Designing a nanobody against Gemmatimonas TonB

The target is the energy transducer TonB from Gemmatimonas sp., possibly a single domain of it. The site combines a loop near its N-terminus with a strand and the tail that follows. All structures and outcomes here are computed predictions, untested by experiment.

Target sequence: MPDERPQMLNDDLPFRYPVAMYQRKVQGNVILRLFVDADGRVVPDSIRIAEPSGHAALDSAALAGASQLRFRPARLRGTPMAVVLRYPVHFRHPQGAPLPADSL

Starting nanobody: DVQLQASGGGSVQAGGSLRLSCVASQNLSIFYPLGWYRQVPGSQRERVALIKDGGLIYAGSVEGRFTISRDNAKNSIYLQMNNLKPEDSAVYYCRASLFFPYWGQGTQVTVSS

Predicted starting complex, target first:
């Protein structure tokens, strides 16, 4: 059981908003299941959709970018360790209305 | 199309303060990275401060002196810069990251000894 959760390191999210979805202002969330190793790398063959967005194009975009994520790895008492991570990918359009769960 | 307008730069003596502002032309999601970068001629742009899902990140050289914040109602992010040093002199750029980065035009900060 880690005592420090993984922290995403990328300055830019590696997810491309599909052009057709962007033009239609379709928004959504894709919850990925990722295996993040002790070096903070996503194991590509481990990438799964845990909760789809309801839009296949958004789901595919999340899968395509997930291996480019980099993490400070999970730790247990200072030692890096591998972990399975649920990672939300948010697709939000600048002119789209906020989704109900976007702010608390 | 998202446009970013940075302002608030200027000249100040060492130890002084400045506040940078960046206004976006469109509402930006809280889930996408927003921040400030700076560049001295002949060097790469470096991250100064970033708001992203999971918290705030500062360059080590500015931690404790600079504070990034956002005002969602005004589509704005800010950089409060206190206890300025000559090495903070640079062009400061705001950046919003969606499916590709949007950059402001930059605002010059000059700190004299």
């Amino acid at each position: 059981m880690p005592d420090e959760r993984p922290q995403m390191l990328n300055d830019d999210l590696p997810f491309r908003y599909p052009v057709a979805m962007y033009q239609r202002k379709v928004q959504g969330n894709v919850i990925l299941r990722l295996f993040v190793d002790a070096d903070g790398r996503v194991v590509p063959d481990s990438i799964r959709i845990a909760e789809p967005s309801g839009h296949a194009a958004l789901d595919s975009a999340a899968l395509a970018g997930a291996s480019q994520l980099r993490f400070r790895p999970a730790r247990l008492r200072g030692t890096p360790m591998a972990v399975v991570l649920r990672y939300p990918v948010h697709f939000r359009h600048p002119q789209g209305a906020p989704l109900p769960a976007d702010s608390l | 199309d998202v446009q970013l307008q940075a302002s608030g730069g200027g000249s100040v003596q060492a130890g002084g303060s400045l506040r940078l502002s960046c206004v976006a032309s469109q509402n930006l999601s809280i889930f996408y990275p927003l921040g400030w970068y700076r560049q001295v001629p002949g060097s790469q742009r470096e991250r100064v401060a970033l708001i992203k899902d999971g918290g705030l990140i500062y360059a080590g050289s500015v931690e404790g002196r600079f504070t990034i914040s956002r005002d969602n109602a005004k589509n704005s992010i800010y950089l409060q810069m206190n206890n300025l040093k000559p090495e903070d002199s640079a062009v400061y750029y705001c950046r919003a990251s969606l499916f590709f980065p949007y950059w402001g035009q930059g605002t010059q900060v000059t700190v004299s000894s």

Numbering runs sequentially along each chain, with no antibody scheme. Initially the binder's CDR1 lies against the target's Leu13, His90 and Arg92, its framework and CDR2 meet Asp11, and its CDR3 reaches Asp12, Tyr17 and Tyr22. Each step alters the working design, the best so far. Substitutions are always in the binder, and the residues they touch are the target's.

Do Y32R and L56T give the target a stronger predicted partner? Tyr32 rests on Leu13 and Arg92 and hydrogen-bonds to the backbone of His90 and Arg92, while Leu56 has no stable contact. No, a weaker one. The model cannot place this variant reliably, though losing the tyrosine's bonds is a plausible cost.

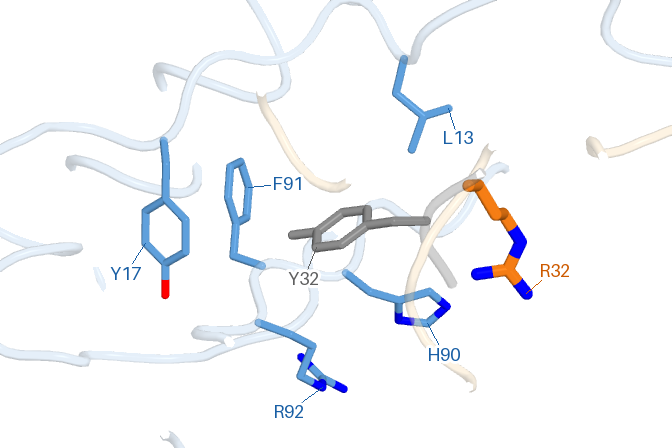
Y32R near the target's Leu13, His90 and Arg92, with the old side chain gray, the new one orange and target residues blue. Each close-up shows one of several predicted models, with close polar atoms joined by dashes; a bond that most other predictions lack is treated as absent in the text.

Is the P33R, L98I variant a stronger binder in the model? Pro33 sits against Leu13, and Leu98 grazes Pro94. No, it is predicted to be much weaker. No dependable pose emerges; a long, charged arginine may fit poorly beside Leu13. The starting sequence remains the working design.

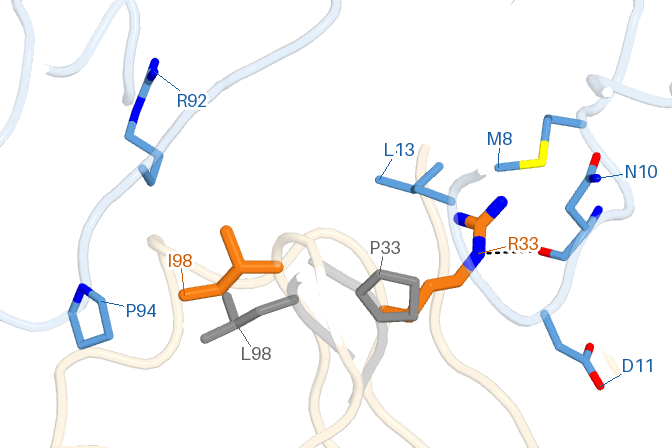
P33R and L98I with the target's Met8, Asp11, Leu13 and Pro94.

Is predicted binding preserved, improved or reduced after L28I, Y32R, P33I and L98N? Leu28 has no regular partner, Tyr32 holds the backbone of His90 and Arg92, Pro33 touches Leu13, and Leu98 skims Pro94. It is greatly improved, and all four are carried forward.

The nanobody shifts. Arg32 lies on Leu13 and hydrogen-bonds to Tyr87 and the backbone of Pro88, Ile33 meets Met8, and Asn98 pairs backbone to backbone with Leu13. Ile28 stays free. The binder's Ile30 gains Arg92 and Pro94, while its Phe31 leaves His90 and Asp102. Since Y32R also featured in a losing variant, its value probably depends on its neighbours and this new pose.

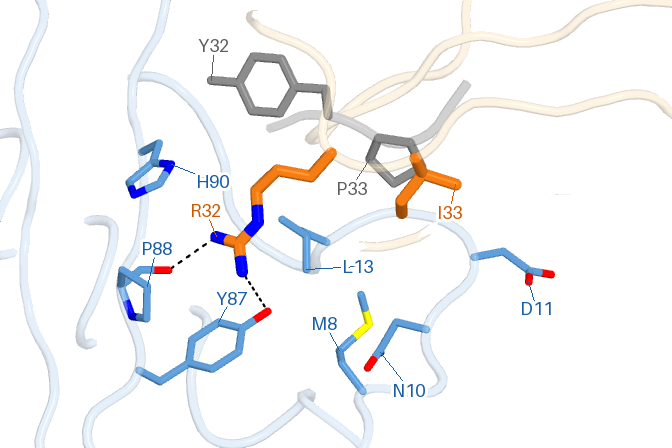
Y32R and P33I with the target's Met8, Leu13, Tyr87 and Pro88.

If we introduce G55V and F100W, does predicted binding go down? Gly55 has no lasting contact, and Phe100 only brushes Asp12. No, it goes up, and both are kept. Trp100 settles against Tyr17 and Tyr22, while Val55 finds no consistent partner yet. The larger ring plausibly covers more of this aromatic patch, although its effect is not isolated.

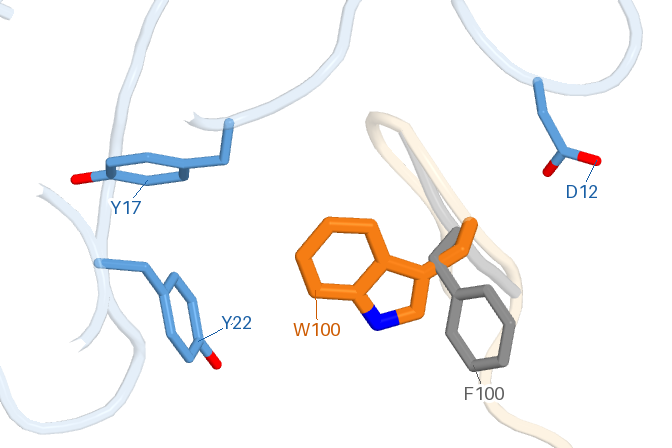
F100W with the target's Asp12, Tyr17 and Tyr22.

What is the expected outcome of L50N, L56T and I57D, at CDR2 positions that currently have no firm contact? Probably improved binding, and all three join the working design. The new residues make no firm contact either, so any benefit seems indirect. The binder's Lys52 gains a salt bridge to Asp11 as its Arg47 loses one, its Asp53 hydrogen-bonds to Tyr87, and its Ile33 reaches Leu13. More polar side chains may let CDR2 settle differently.

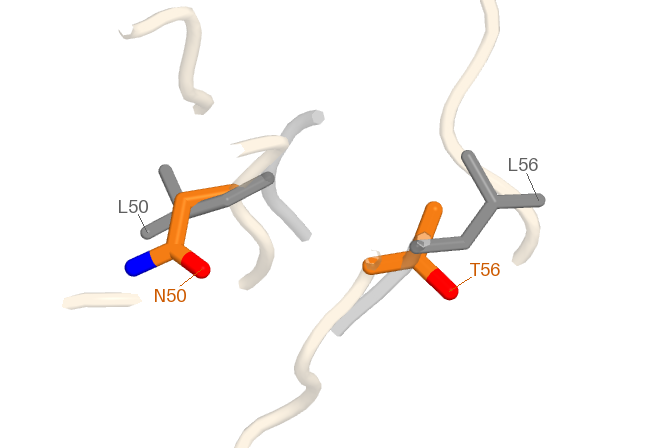
L50N and L56T, with no target residue close enough to be drawn.

Are F31Y and F99L predicted to be favourable? Phe31 is now off the interface, whereas Phe99 nestles among Leu13, Phe15, Tyr17, Val89 and Phe91. No, they are strongly unfavourable. Tyr31 remains free, Leu99 misses Val89, and the binder's Ile33 loses Asp12 and Leu13. Leucine probably fills this hydrophobic pocket less completely than a flat ring.

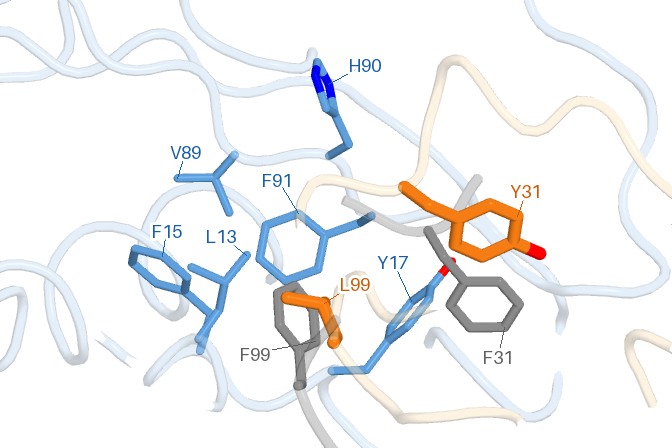
F99L and F31Y with the target's Leu13, Phe15, Tyr17, Val89 and Phe91.

Would D53E and F99I make a stronger partner in the model? Asp53 hydrogen-bonds to Tyr87, and Phe99 occupies the pocket. No, a far weaker one. Glu53 keeps the bond and adds contact with Met8, but Ile99 touches only Phe15, Arg16 and Phe91. The binder's Ser97 also loses its bond to Asp12. A short, branched side chain in the pocket looks the likelier culprit.

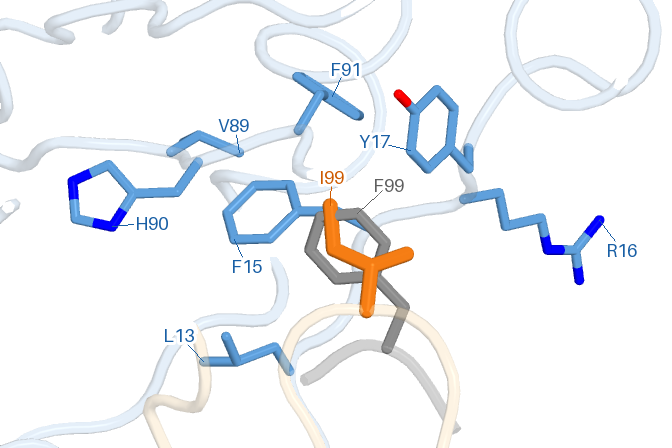
F99I with the target's Phe15, Arg16, Tyr17, Val89 and Phe91.

Is the N27V, D53I variant predicted to bind more tightly? Asn27 lightly touches Pro98 and Asp102, and Asp53 is bonded to Tyr87. No, much more weakly. Neither new residue holds the target, and the binder's Arg32 trades Tyr87 and Pro88 for His90. Isoleucine cannot accept the tyrosine's hydrogen bond, which may unsettle this whole polar cluster.

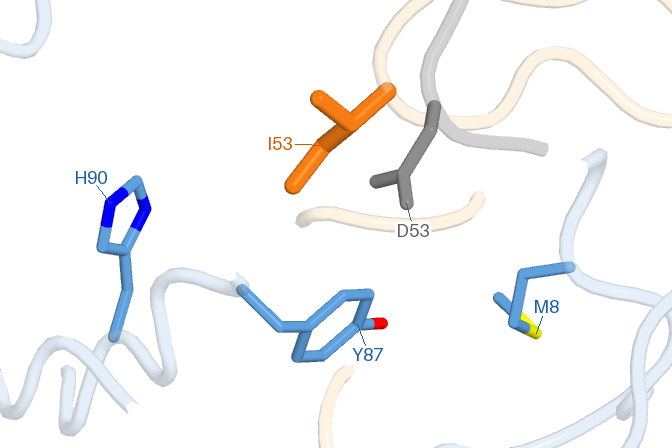
D53I with the target's Met8, Tyr87 and His90.

How does modelled binding respond to R32F and W100F? Arg32 engages Leu13, Tyr87 and Pro88, and Trp100 lies against Tyr17 and Tyr22. It is sharply reduced. Neither phenylalanine finds a stable contact, and the binder's Ser29 and Phe31 return to their starting partners, Arg92 and His90. Removing arginine's hydrogen bonds and tryptophan's broad ring together probably releases two anchors of the shifted pose.

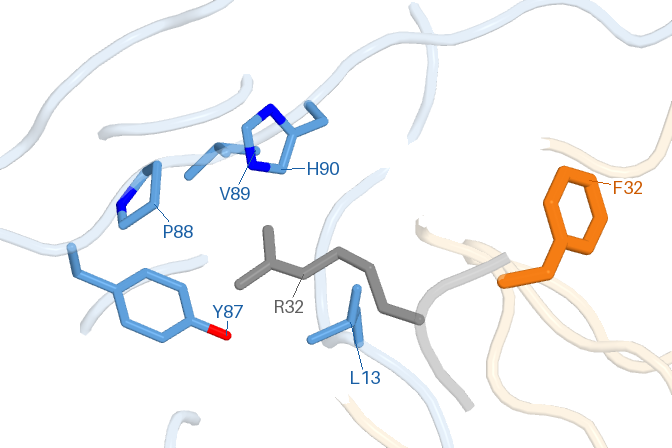
R32F with the target's Leu13, Tyr87, Pro88 and His90.

With S29A, S97Y and N98G, does predicted binding fall? Ser29 grazes Asp102, Ser97 hydrogen-bonds to Asp12, and Asn98 pairs with the backbone of Leu13. Yes, it drops. Ala29 is free, and Gly98 hardly reaches Leu13. Tyr97 leans on Asp12 and Leu13 and bonds to the latter's backbone, but this apparently fails to replace the two lost bonds. Glycine may also loosen CDR3.

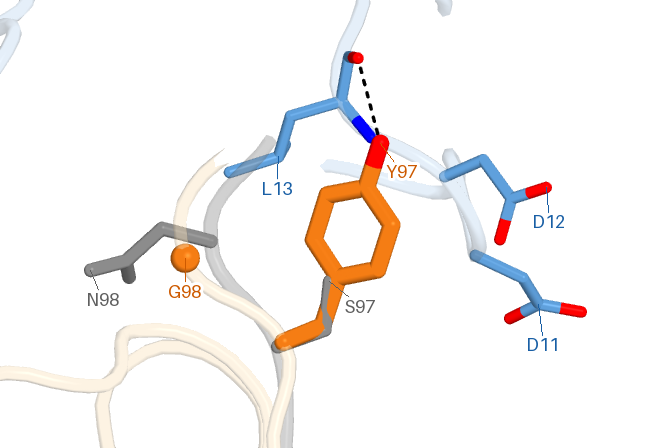
S97Y and N98G with the target's Asp11, Asp12 and Leu13.

What should we expect from S29V, D53H, N98D and P101I? Ser29 and Pro101 just brush Asp102 and Asp12 respectively, Asp53 bonds to Tyr87, and Asn98 to Leu13. Probably greatly diminished binding. Without a trustworthy pose the cause is open, though Asp98 would bring negative charge toward an already acidic loop.

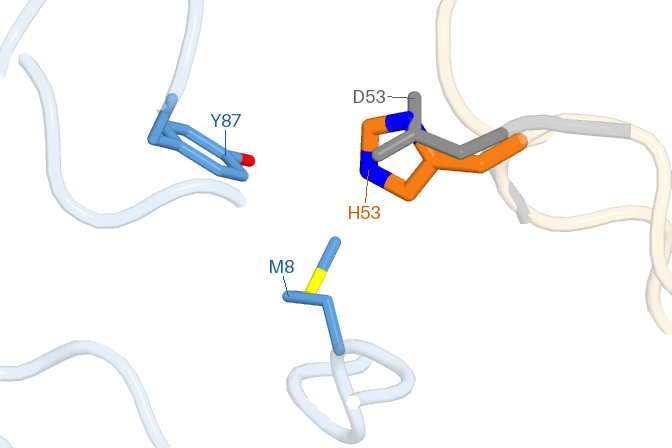
D53H with the target's Met8 and Tyr87.

Does the model favour I30K, F31Y, R32K and V55I? Ile30 rests on Arg92 and Pro94, Phe31 is free, Arg32 holds Leu13, Tyr87 and Pro88, and Val55 by now touches Gln7. No, the set is highly unfavourable. Lys30 bonds to the backbone of Pro94 and Gly96, Tyr31 stays free, and Ile55 keeps Gln7. Lys32 retains Leu13 but bonds to His90 in place of Tyr87 and Pro88. Charge alone seems insufficient there, perhaps because arginine's forked tip can bridge two partners.

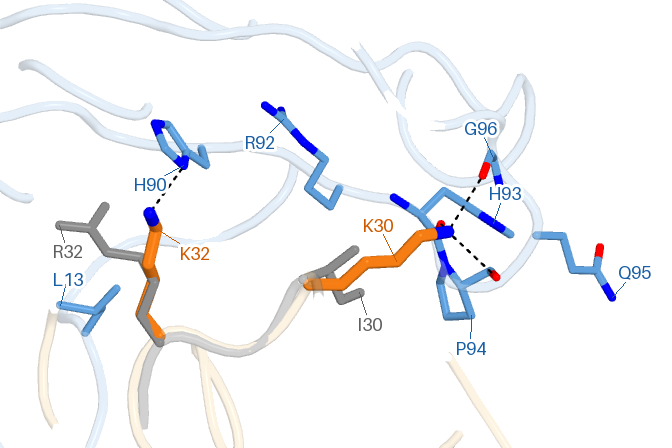
R32K and I30K with the target's Leu13, His90, Arg92, Pro94 and Gly96.

Do N27Y and F99Y offer the target a stronger predicted partner? Asn27 skims Pro98 and Asp102, and Phe99 fills the hydrophobic pocket. No, a much weaker one. Tyr27 rests on Pro98. Tyr99 bonds to the backbone of His90, Phe91 and Arg92 but gives up Leu13 and Val89, and the binder's Trp100 loses Tyr22. Accommodating the hydroxyl may pull the ring out of position.

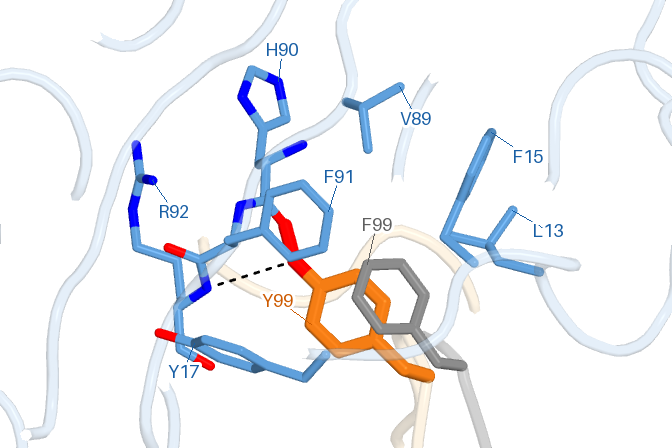
F99Y with the target's Leu13, Val89, His90, Phe91 and Arg92.

Is a variant with S29R, F31S, I33D and V55I a stronger binder in the model? Ser29 grazes Asp102, Phe31 is free, Val55 meets Gln7, and Ile33 lies against Met8, Asp11, Asp12 and Leu13. No, it is predicted to be far weaker. Its placement is uncertain, but an aspartate at 33 would sacrifice hydrophobic contact and face two like charges.

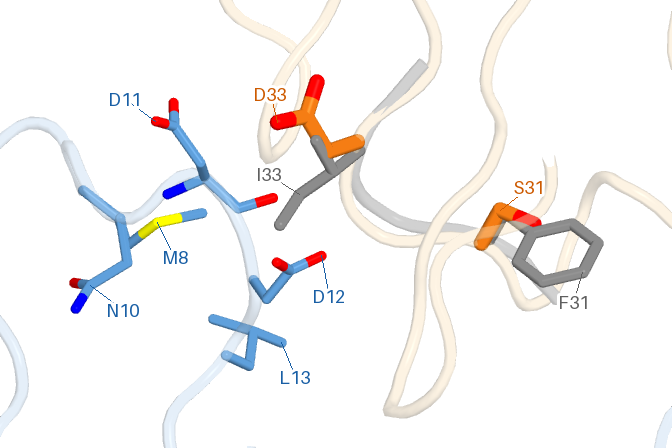
I33D and F31S laid onto the earlier design's pose, with the target's Met8, Asp11, Asp12 and Leu13.

Is computed binding preserved, improved or reduced by I33F, R95N and S97L? Ile33 sits against the N-terminal loop, Arg95 forms a salt bridge with Asp12 and bonds to the backbone of Asp11, and Ser97 bonds to Asp12. It is heavily reduced, and no convincing pose appears. Asp12 would be stripped of both polar partners, and phenylalanine may crowd the loop.

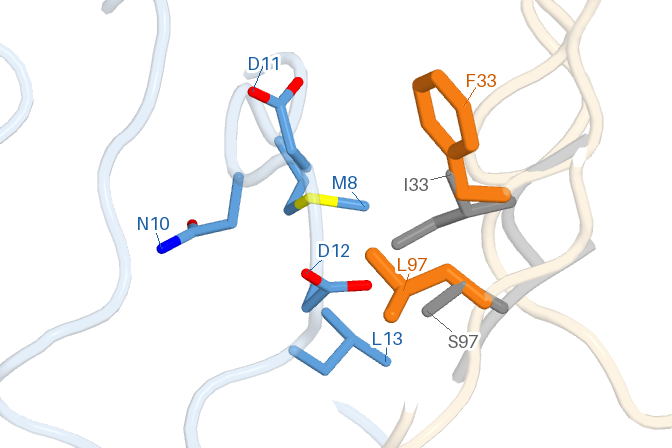
I33F and S97L laid onto the earlier design's pose, with the target's Met8, Asp11, Asp12 and Leu13.

If we make N27I and F99Y, does predicted binding decline? Asn27 is at the fringe near Pro98 and Asp102, while Phe99 is in the pocket. Yes, steeply. Ile27 touches Pro98, Tyr99 keeps only Tyr17, and the binder's Asp53 loses Tyr87. Tyrosine at 99 has now fared badly with two different residues at 27, suggesting that the pocket prefers a nonpolar ring.

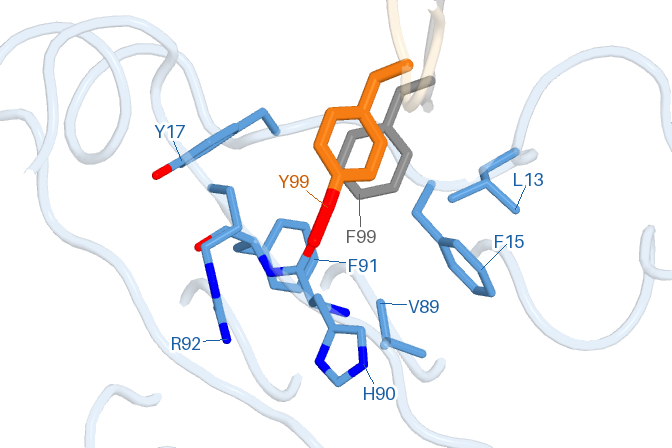
F99Y with the target's Leu13, Phe15, Tyr17, Val89 and Phe91.

What is the expected effect of S29D and S97L, where Ser29 brushes Asp102 and Ser97 bonds to Asp12? Probably diminished binding. Asp29 is free, and Leu97 touches Asp12 and Leu13 without a hydrogen bond. The binder's Asn98 loses its pairing with Leu13, and its Asp57 comes near the like-charged Asp11. As with tyrosine, extra bulk at 97 seems a poor trade for serine's bond.

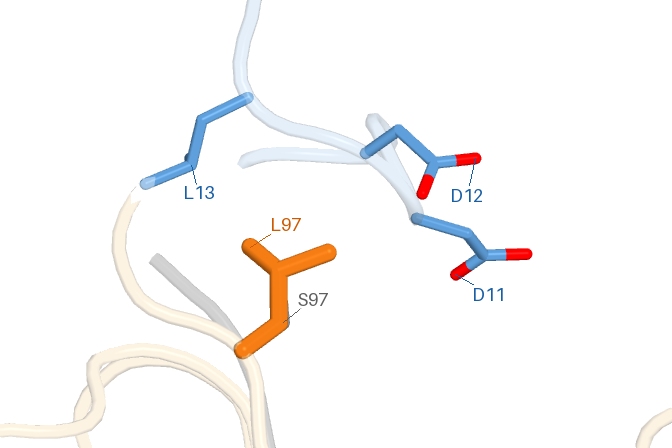
S97L with the target's Asp11, Asp12 and Leu13.

Are S29E, I33L and F99H favourable in the prediction? Ser29 is marginally in touch with Asp102, Ile33 lines the N-terminal loop, and Phe99 sits in the pocket. No, they are very unfavourable. The model settles on no reliable arrangement, so blame is hard to assign, although polar histidine would suit the pocket poorly.

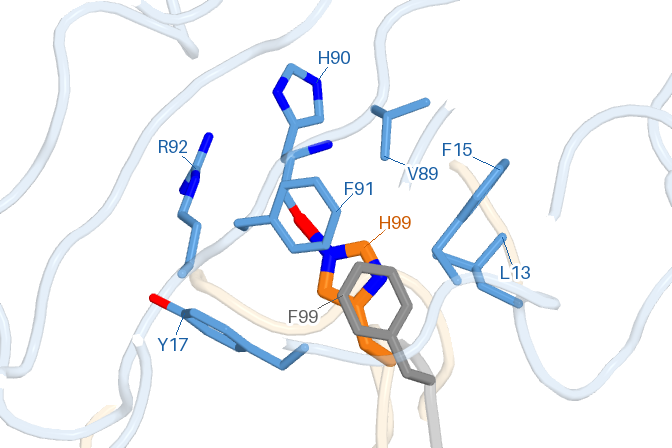
F99H with the target's Leu13, Phe15, Tyr17, Val89 and Phe91.

Could I33L, S97D and F99L yield a stronger predicted partner? Ile33 spans Met8, Asp11, Asp12 and Leu13, Ser97 bonds to Asp12, and Phe99 fills the pocket. No, a far weaker one. Leu33 and Asp97 each touch only Leu13. Leu99 gains Arg16 and a backbone bond with Tyr17 but again misses Val89, and the binder's Lys52 loses its salt bridge to Asp11. Poorer fit and repulsion between Asp97 and the target's Asp12 may both contribute.

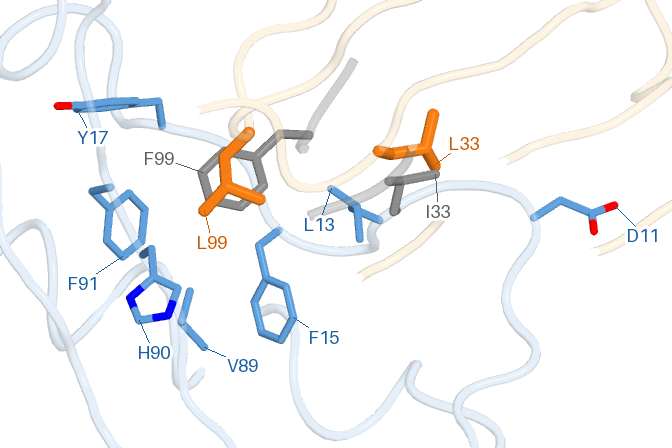
F99L and I33L with the target's Asp11, Leu13, Tyr17, Val89 and Phe91.

The best design overall carries L28I, Y32R, P33I, L50N, G55V, L56T, I57D, L98N and F100W. It is predicted to bind far better than the start, with a confidently modelled interface.

Final nanobody: DVQLQASGGGSVQAGGSLRLSCVASQNISIFRILGWYRQVPGSQRERVANIKDGVTDYAGSVEGRFTISRDNAKNSIYLQMNNLKPEDSAVYYCRASNFWPYWGQGTQVTVSS

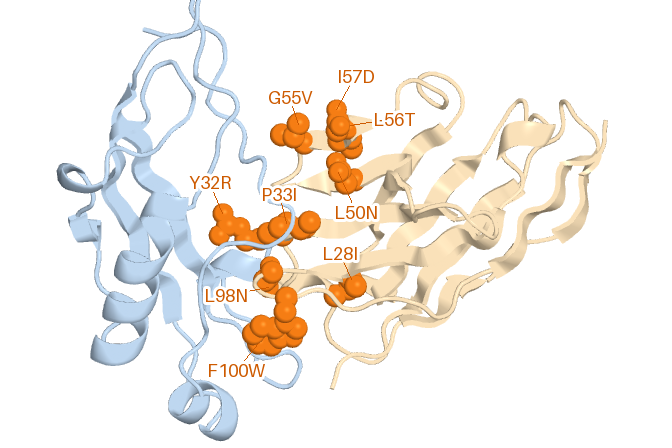
The whole final complex, with the target pale blue, the binder pale orange and side chains that differ from the start as orange spheres.

What does this target want? Every step combines substitutions, so preferences at single positions are inferences. The predictions favour phenylalanine at binder position 99, in the pocket formed by the target's Leu13, Phe15, Tyr17, Val89 and Phe91, and tryptophan at 100 against Tyr17 and Tyr22. They favour isoleucine at 33 against Met8 and Leu13, and at 30 against Arg92 and Pro94.

Around these hydrophobic contacts, the predictions favour well-matched polar partners. The binder's Lys52 and Arg95 supply positive charge for the target's Asp11 and Asp12, its small Ser97 bonds to Asp12, and its Asn98 pairs with the backbone of Leu13. On the target's strand, Tyr87 bonds to the binder's Arg32 and Asp53. The changes to avoid are aliphatic or polar replacements at 99, acidic or bulky ones at 33 and 97, and any that remove the hydrogen bonds to Tyr87.